Interviewer: What surface does this nanobody cover on its target, a STAS/SEC14 domain-containing protein from Erythrobacter?

The target sequence is: MNSLTTRHKVSRNVETGEVYFAISGFWKLEEMQAFLRELNEAAAPIVAQRTPIRVSGEMEGFVPQDRQTGEVIRDHLMMSRKYGLQRVAIVTAPVLVKLQYRRLSQGIEVEFFDSRNEAIAWLRRP

The starting nanobody is: QVQLQESGGGLVQAGGSLTLSCAVSGLTFSINAMGWFRQAPGKEREFVAAISSSGGSTYYTDSVKGRFTISRDNAKNTVFLQMNSLKPEDTAVYYCAAGFLFLPGPRPRSVPPAYWGQGTQVTVSS

Designer: A mostly helical face, formed by target residues 29 to 48 and 68 to 83. The binder's CDR1 lies near target Gln33, Arg37 and Val72, and its CDR3 covers Asn40, Met79 and Tyr83. Numbering is sequential along each chain, with no antibody scheme. Every structure and binding outcome here is computed, not observed.

Interviewer: Does the binder change Leu101Ile, in CDR3, weaken binding?

Designer: No, it is predicted to be about equivalent, so the starting design remains the current lead. Leucine rests against target Asn40, Glu41 and Ala44, while isoleucine keeps only Ala44. That suggests the lost packing contributes little.

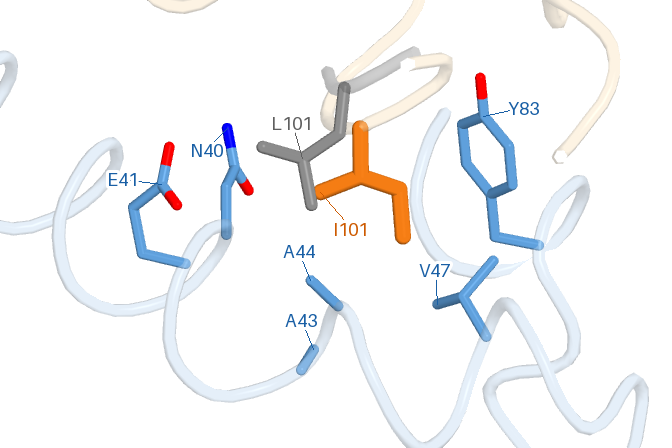
Leu101Ile near target Asn40, Glu41 and Ala44, with the old side chain gray, the new one orange and target residues blue. The close-ups each come from a single predicted structure, whose polar contacts are dashed; some don't hold up in repeat predictions, and the text doesn't count them.

Interviewer: Is Thr28Asn in CDR1, together with Ser53Arg in CDR2, neutral for binding?

Designer: No, the pair is predicted to be very detrimental. Binder Thr28 touches target Val72 and hydrogen-bonds to Asp75, and binder Ser53 sits against target Arg37. The variant has no reliable placement. A new arginine beside Arg37 could be repelled, but I cannot separate the two changes.

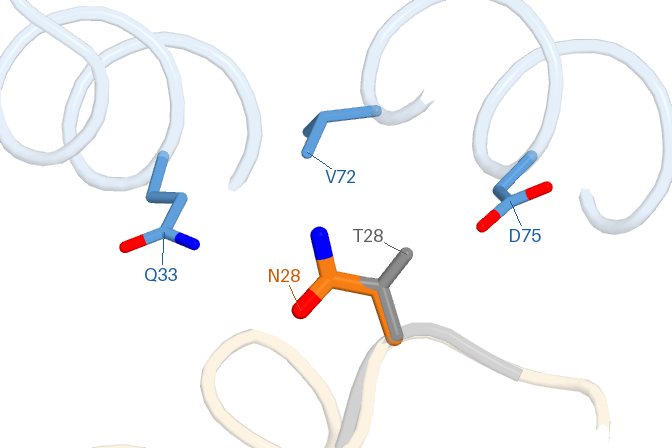
Thr28Asn, laid onto the earlier design's pose, with target Gln33, Val72 and Asp75.

Interviewer: Should Ile31Val, in CDR1, be considered a downgrade?

Designer: No, it is a predicted upgrade and becomes the current lead. Isoleucine contacts target Gln33 and His76. Valine keeps Gln33, gives up His76 and gains a backbone hydrogen bond with Asn40, while binder Asn32 now meets target Met79. Removing a methyl group may let the loop settle closer.

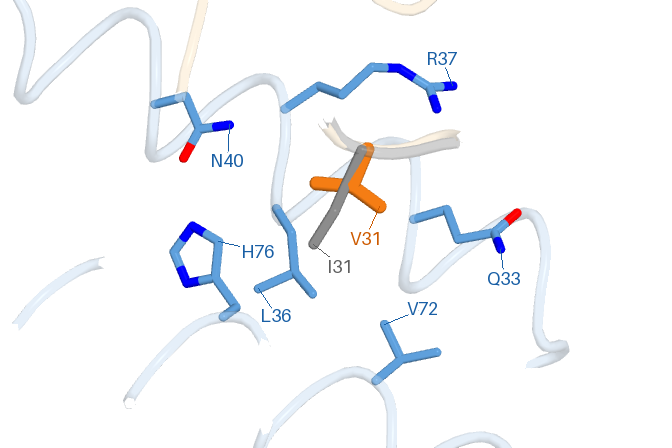
Ile31Val with target Gln33, Asn40 and His76.

Interviewer: Does its neighbor's change, Asn32Gln, make the design bind less well than the current lead?

Designer: Yes, less well in the prediction, so asparagine stays. It lies against target Met79, whereas the glutamine design cannot be placed with confidence. Extending a polar amide toward a greasy methionine may be unfavorable, though that is only an inference.

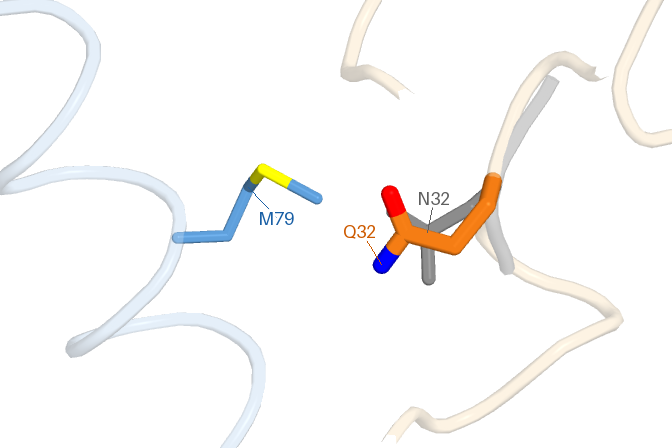
Asn32Gln beside target Met79.

Interviewer: Do Val31Leu, Phe100Tyr and Ala114Val together make a weaker binder?

Designer: Stronger, in fact, by prediction, and all three enter the current lead. Leu31 spreads across target Gln33, Leu36 and Arg37, losing the backbone bond with Asn40. In CDR3, Tyr100 keeps phenylalanine's packing against target Asn40, His76, Met79, Ser80 and Tyr83, and adds hydrogen bonding to Ser80, as its hydroxyl allows. Val114 covers target Met79, Lys82 and Tyr83, as alanine does. Binder Thr28 shifts from target Val72 and Asp75 to Gln33. No single change can take the credit.

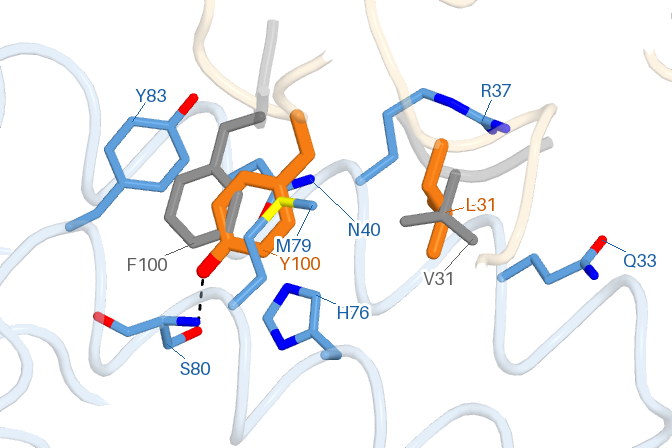
Phe100Tyr and Val31Leu with target Gln33, Arg37, Asn40, Ser80 and Tyr83.

Interviewer: Is Pro108Phe, in CDR3, a neutral change?

Designer: No, the model finds it highly detrimental, and it is dropped. Proline only grazes target Ala48 and Arg50, and phenylalanine finds no lasting contact. Farther away, binder Ser30 loses its backbone bond with target Arg37. Proline restricts the backbone, so it may matter for shaping the loop.

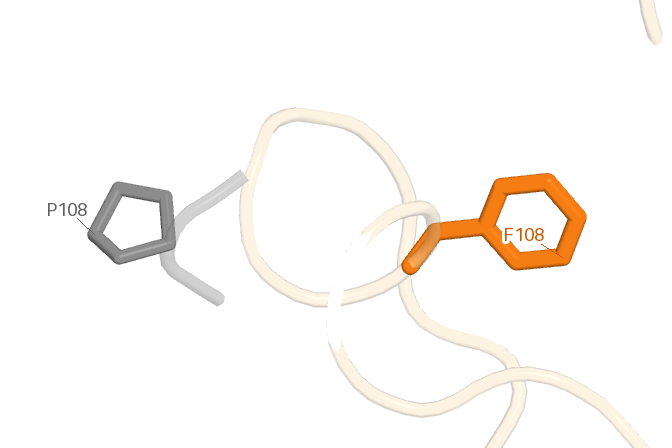
Pro108Phe, with the old binder laid onto the new pose and no target residue close enough to be drawn.

Interviewer: Would you call Gly99Trp, also in CDR3, a downgrade?

Designer: Yes, a large predicted downgrade, so glycine stays. It only brushes target Met79 and Tyr83, and with tryptophan no dependable pose emerges. There may be no room for the big ring, or the loop may need backbone angles that glycine adopts most easily.

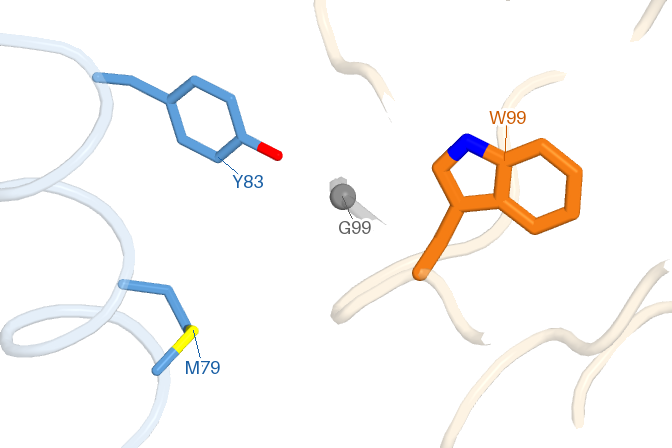
Gly99Trp near target Met79 and Tyr83.

Interviewer: Does the Arg107Lys design bind less well?

Designer: No, it is expected to bind about as well, and the current lead stands. This CDR3 arginine leans on target Arg50 despite their matching charges. Lysine loses that packing but remains a positive charge nearby, so the electrostatics probably change little.

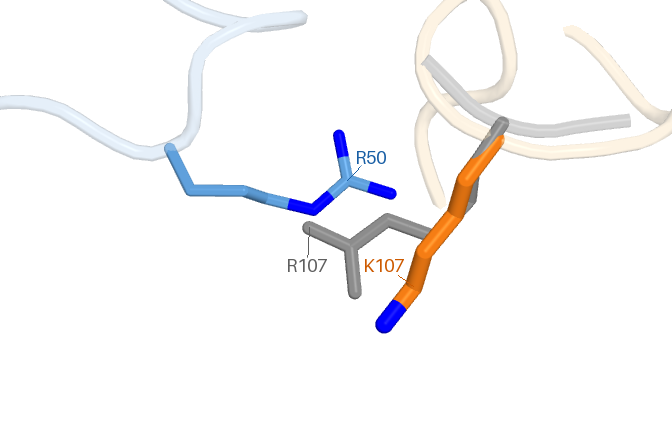
Arg107Lys beside target Arg50.

Interviewer: Do Leu31Val and Asn32Met together weaken the binder?

Designer: No, it is predicted to be far stronger, and this becomes the current lead. Val31 touches target Gln33 and Leu36 and restores the backbone bond with Asn40. Met32 packs against target Met79, which asparagine by now scarcely reaches, and two flexible, nonpolar methionines are a plausible match. Binder Leu27 also gains a backbone bond with target Gln33 and contacts with Gln68 and Val72. The gain belongs to the pair, which seems to reseat CDR1.

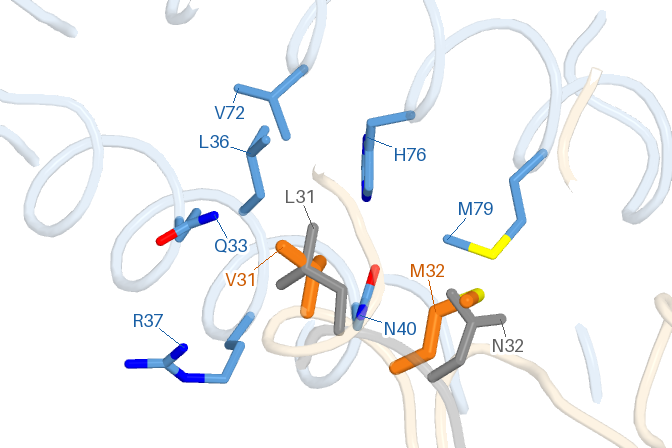
Leu31Val and Asn32Met with target Gln33, Leu36, Asn40 and Met79.

Interviewer: Is Val31Phe neutral as far as binding goes?

Designer: No, it is computed to be very detrimental, so valine stays. Phenylalanine reaches target Leu36, Arg37, Val72 and His76, but gives up Gln33 and the backbone bond with Asn40. The ring may hold the loop away from the helix, at a cost its wider reach cannot repay.

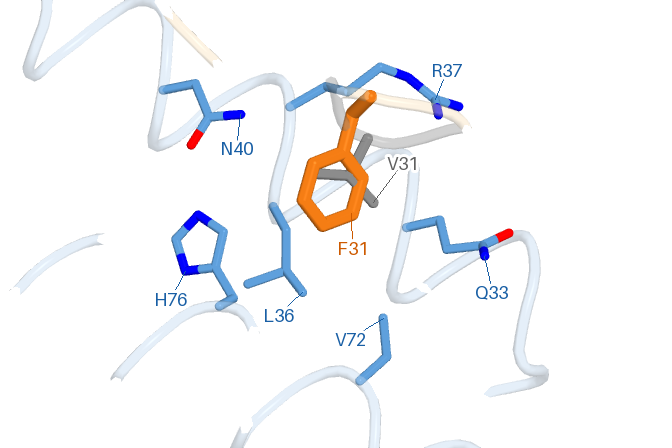
Val31Phe with target Gln33, Leu36, Asn40, Val72 and His76.

Interviewer: Is Pro112Val, in CDR3, a step down from the current lead?

Designer: Yes, a steep one in the prediction, and it is not kept. Proline rests on target Arg50 and makes a backbone bond with Tyr83. Valine keeps that bond and touches Tyr83 instead of Arg50, but neighboring binder Val111 loses target Ala44 and Tyr83. Proline's rigidity may be what positions that neighbor.

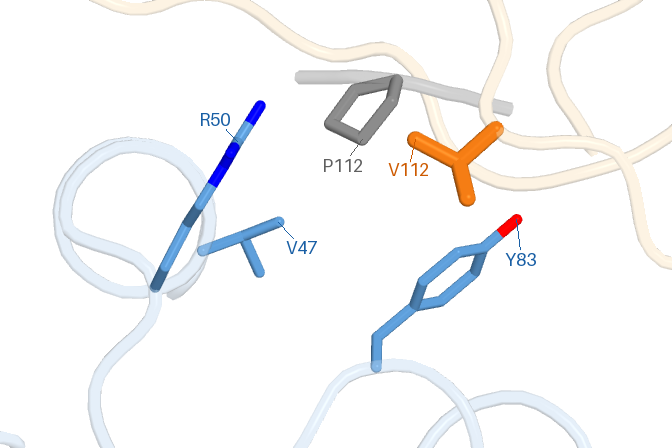
Pro112Val with target Val47, Arg50 and Tyr83.

Interviewer: Does a design with Leu27His, Tyr100Leu and Val114Met bind less well?

Designer: Yes, the model has it binding less well, so none is carried forward. Leu27 lies against target Gln68, Glu71 and Val72, while the more polar histidine only skims the area. Leu100 keeps target Met79 and Tyr83 but lacks tyrosine's hydrogen bond to Ser80 and its reach to Ala43 and Val47. Met114 contacts target Lys82 and Tyr83, as valine does. The losses at 27 and 100 are plausible causes, but neither is isolated.

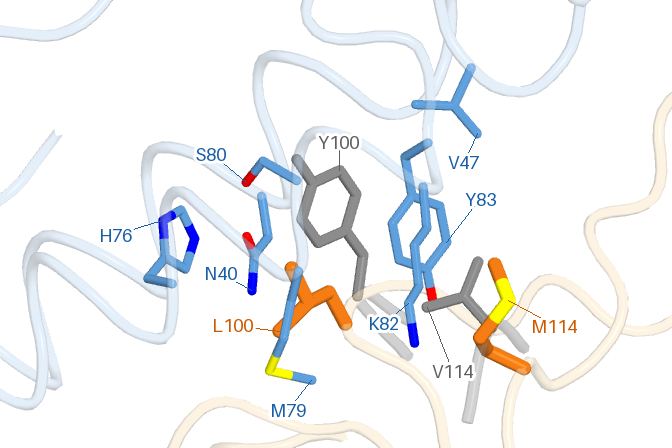
Tyr100Leu and Val114Met with target Val47, Met79, Ser80, Lys82 and Tyr83.

Interviewer: Does Tyr115Lys, at the end of CDR3, make a weaker binder?

Designer: Yes, a much weaker one by prediction, so tyrosine stays. It lies against target Met79 and Lys82. Lysine still touches Met79 but puts a positive charge close to Lys82. Repulsion and the loss of the ring's broad surface probably both count.

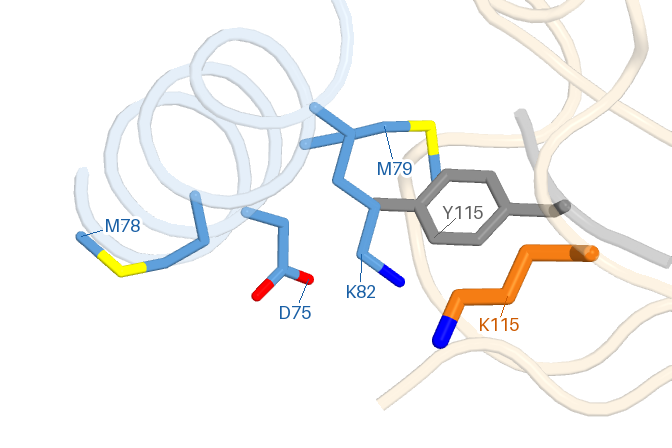
Tyr115Lys with target Met79 and Lys82.

Interviewer: Is the combination of Val31Ile, Met32Asn and Tyr100Phe neutral?

Designer: No, it is predicted to be strongly detrimental and is set aside. These changes restore the starting residues. Ile31 returns to target His76 and loses the backbone bond with Asn40, Asn32 still touches target Met79, and Phe100 cannot hydrogen-bond to target Ser80. Binder Leu27 also lets go of target Gln33, Gln68 and Val72. This supports the current lead's three residues as a set, without ranking them.

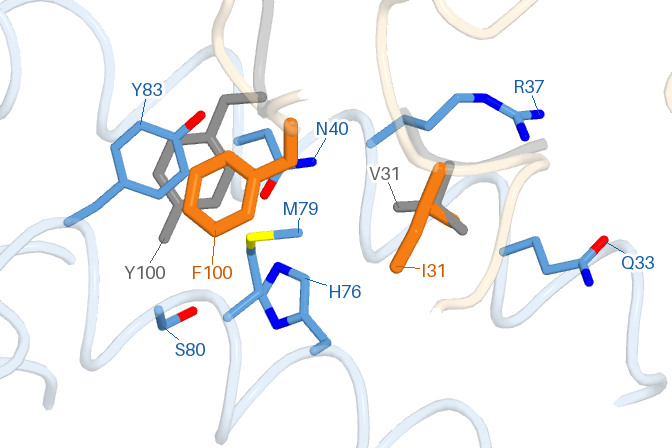
Tyr100Phe and Val31Ile with target Gln33, Asn40, His76 and Ser80.

Interviewer: Should Gly99Arg with Pro112Leu count as a downgrade?

Designer: Yes, a large computed downgrade, and the current lead holds. Arg99 only grazes target Tyr83, so its length buys little. Leu112 keeps the backbone bond with Tyr83 but loses Arg50, and binder Tyr115 comes off target Met79. Both positions also fare badly in the predictions when changed singly to other residues, so either could be responsible.

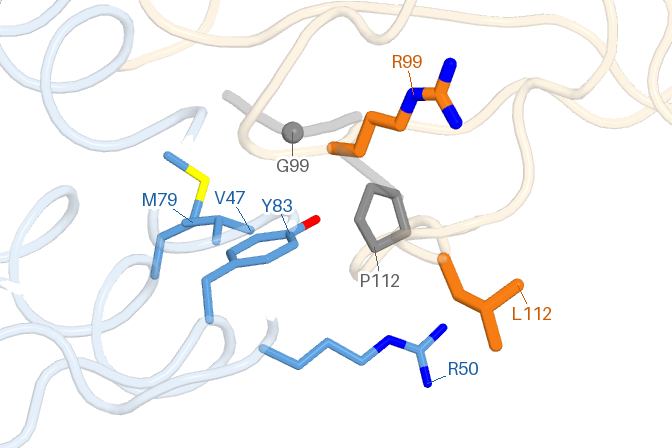
Pro112Leu and Gly99Arg with target Arg50, Met79 and Tyr83.

Interviewer: Does the Leu101Asn design bind less well than the current lead?

Designer: No, about as well in the model, and leucine is retained. Leucine's packing against target Glu41 gives way to a hydrogen bond with the same residue, which suits an amide beside a carboxylate. As with isoleucine, this position appears tolerant.

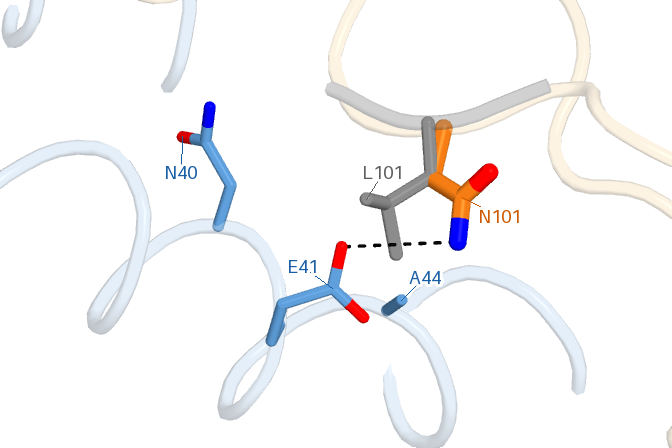
Leu101Asn with target Asn40, Glu41 and Ala44.

Interviewer: Do Thr28Ile, Met32Arg and Leu101Phe together weaken binding?

Designer: Yes, greatly, according to the prediction, so none is kept. In the current lead these binder positions touch target Asp75, Met79 and Glu41, respectively, but the variant has no trustworthy pose to compare. Putting a charge against Met79, or larger nonpolar groups beside acidic residues, could be costly. The cause remains unresolved.

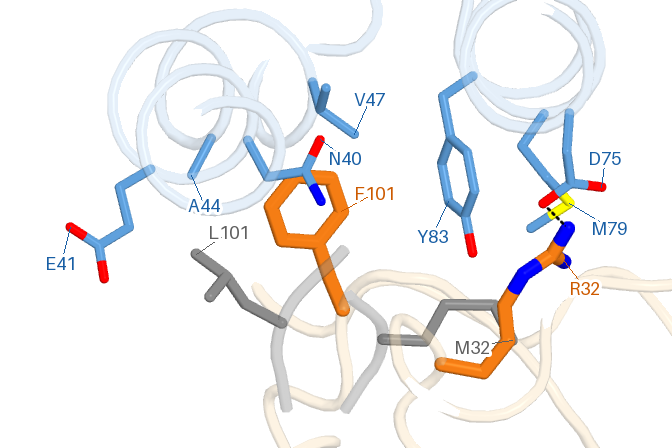
Leu101Phe and Met32Arg with target Glu41, Ala44 and Met79.

Interviewer: Which design comes out best overall?

Designer: The one carrying Ile31Val, Asn32Met, Phe100Tyr and Ala114Val. It is predicted to bind far better than the start, with a confidently modelled interface.

Its sequence is: QVQLQESGGGLVQAGGSLTLSCAVSGLTFSVMAMGWFRQAPGKEREFVAAISSSGGSTYYTDSVKGRFTISRDNAKNTVFLQMNSLKPEDTAVYYCAAGYLFLPGPRPRSVPPVYWGQGTQVTVSS

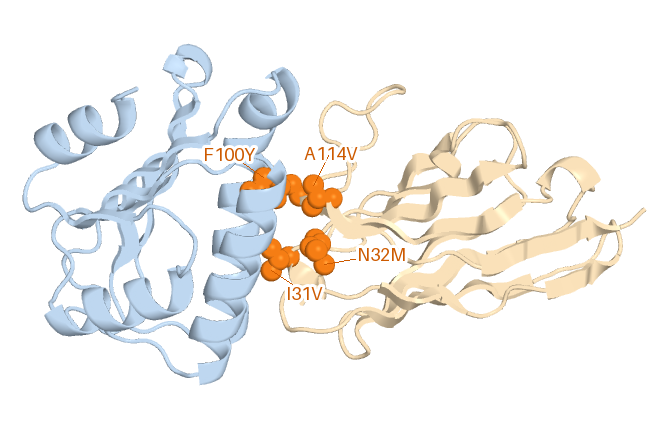
The whole final complex, with the target pale blue, the binder pale orange and side chains that differ from the start as orange spheres.

Interviewer: What does this target want from a binder?

Designer: The predictions favor covering target Met79 and Tyr83 with uncharged side chains: methionine at binder position 32, tyrosines at 100 and 115, and valines at 111 and 114. Tyr100 also bridges to the helix bearing target Asn40 and hydrogen-bonds to Ser80. In CDR1 they favor a compact valine at 31, with its backbone bond to target Asn40, alongside Leu27 resting on target Val72. Support for residues 27, 32, 100 and 114 comes largely from combined changes, and for 111 from contacts alone.

They also favor keeping binder Gly99, Pro108 and Pro112, probably for loop shape. Position 101 accepts isoleucine or asparagine, and 107 accepts lysine, without predicted gain. What they disfavor is a bulky ring at 31, 99 or 108, glutamine at 32, and a positive charge at 115 facing target Lys82.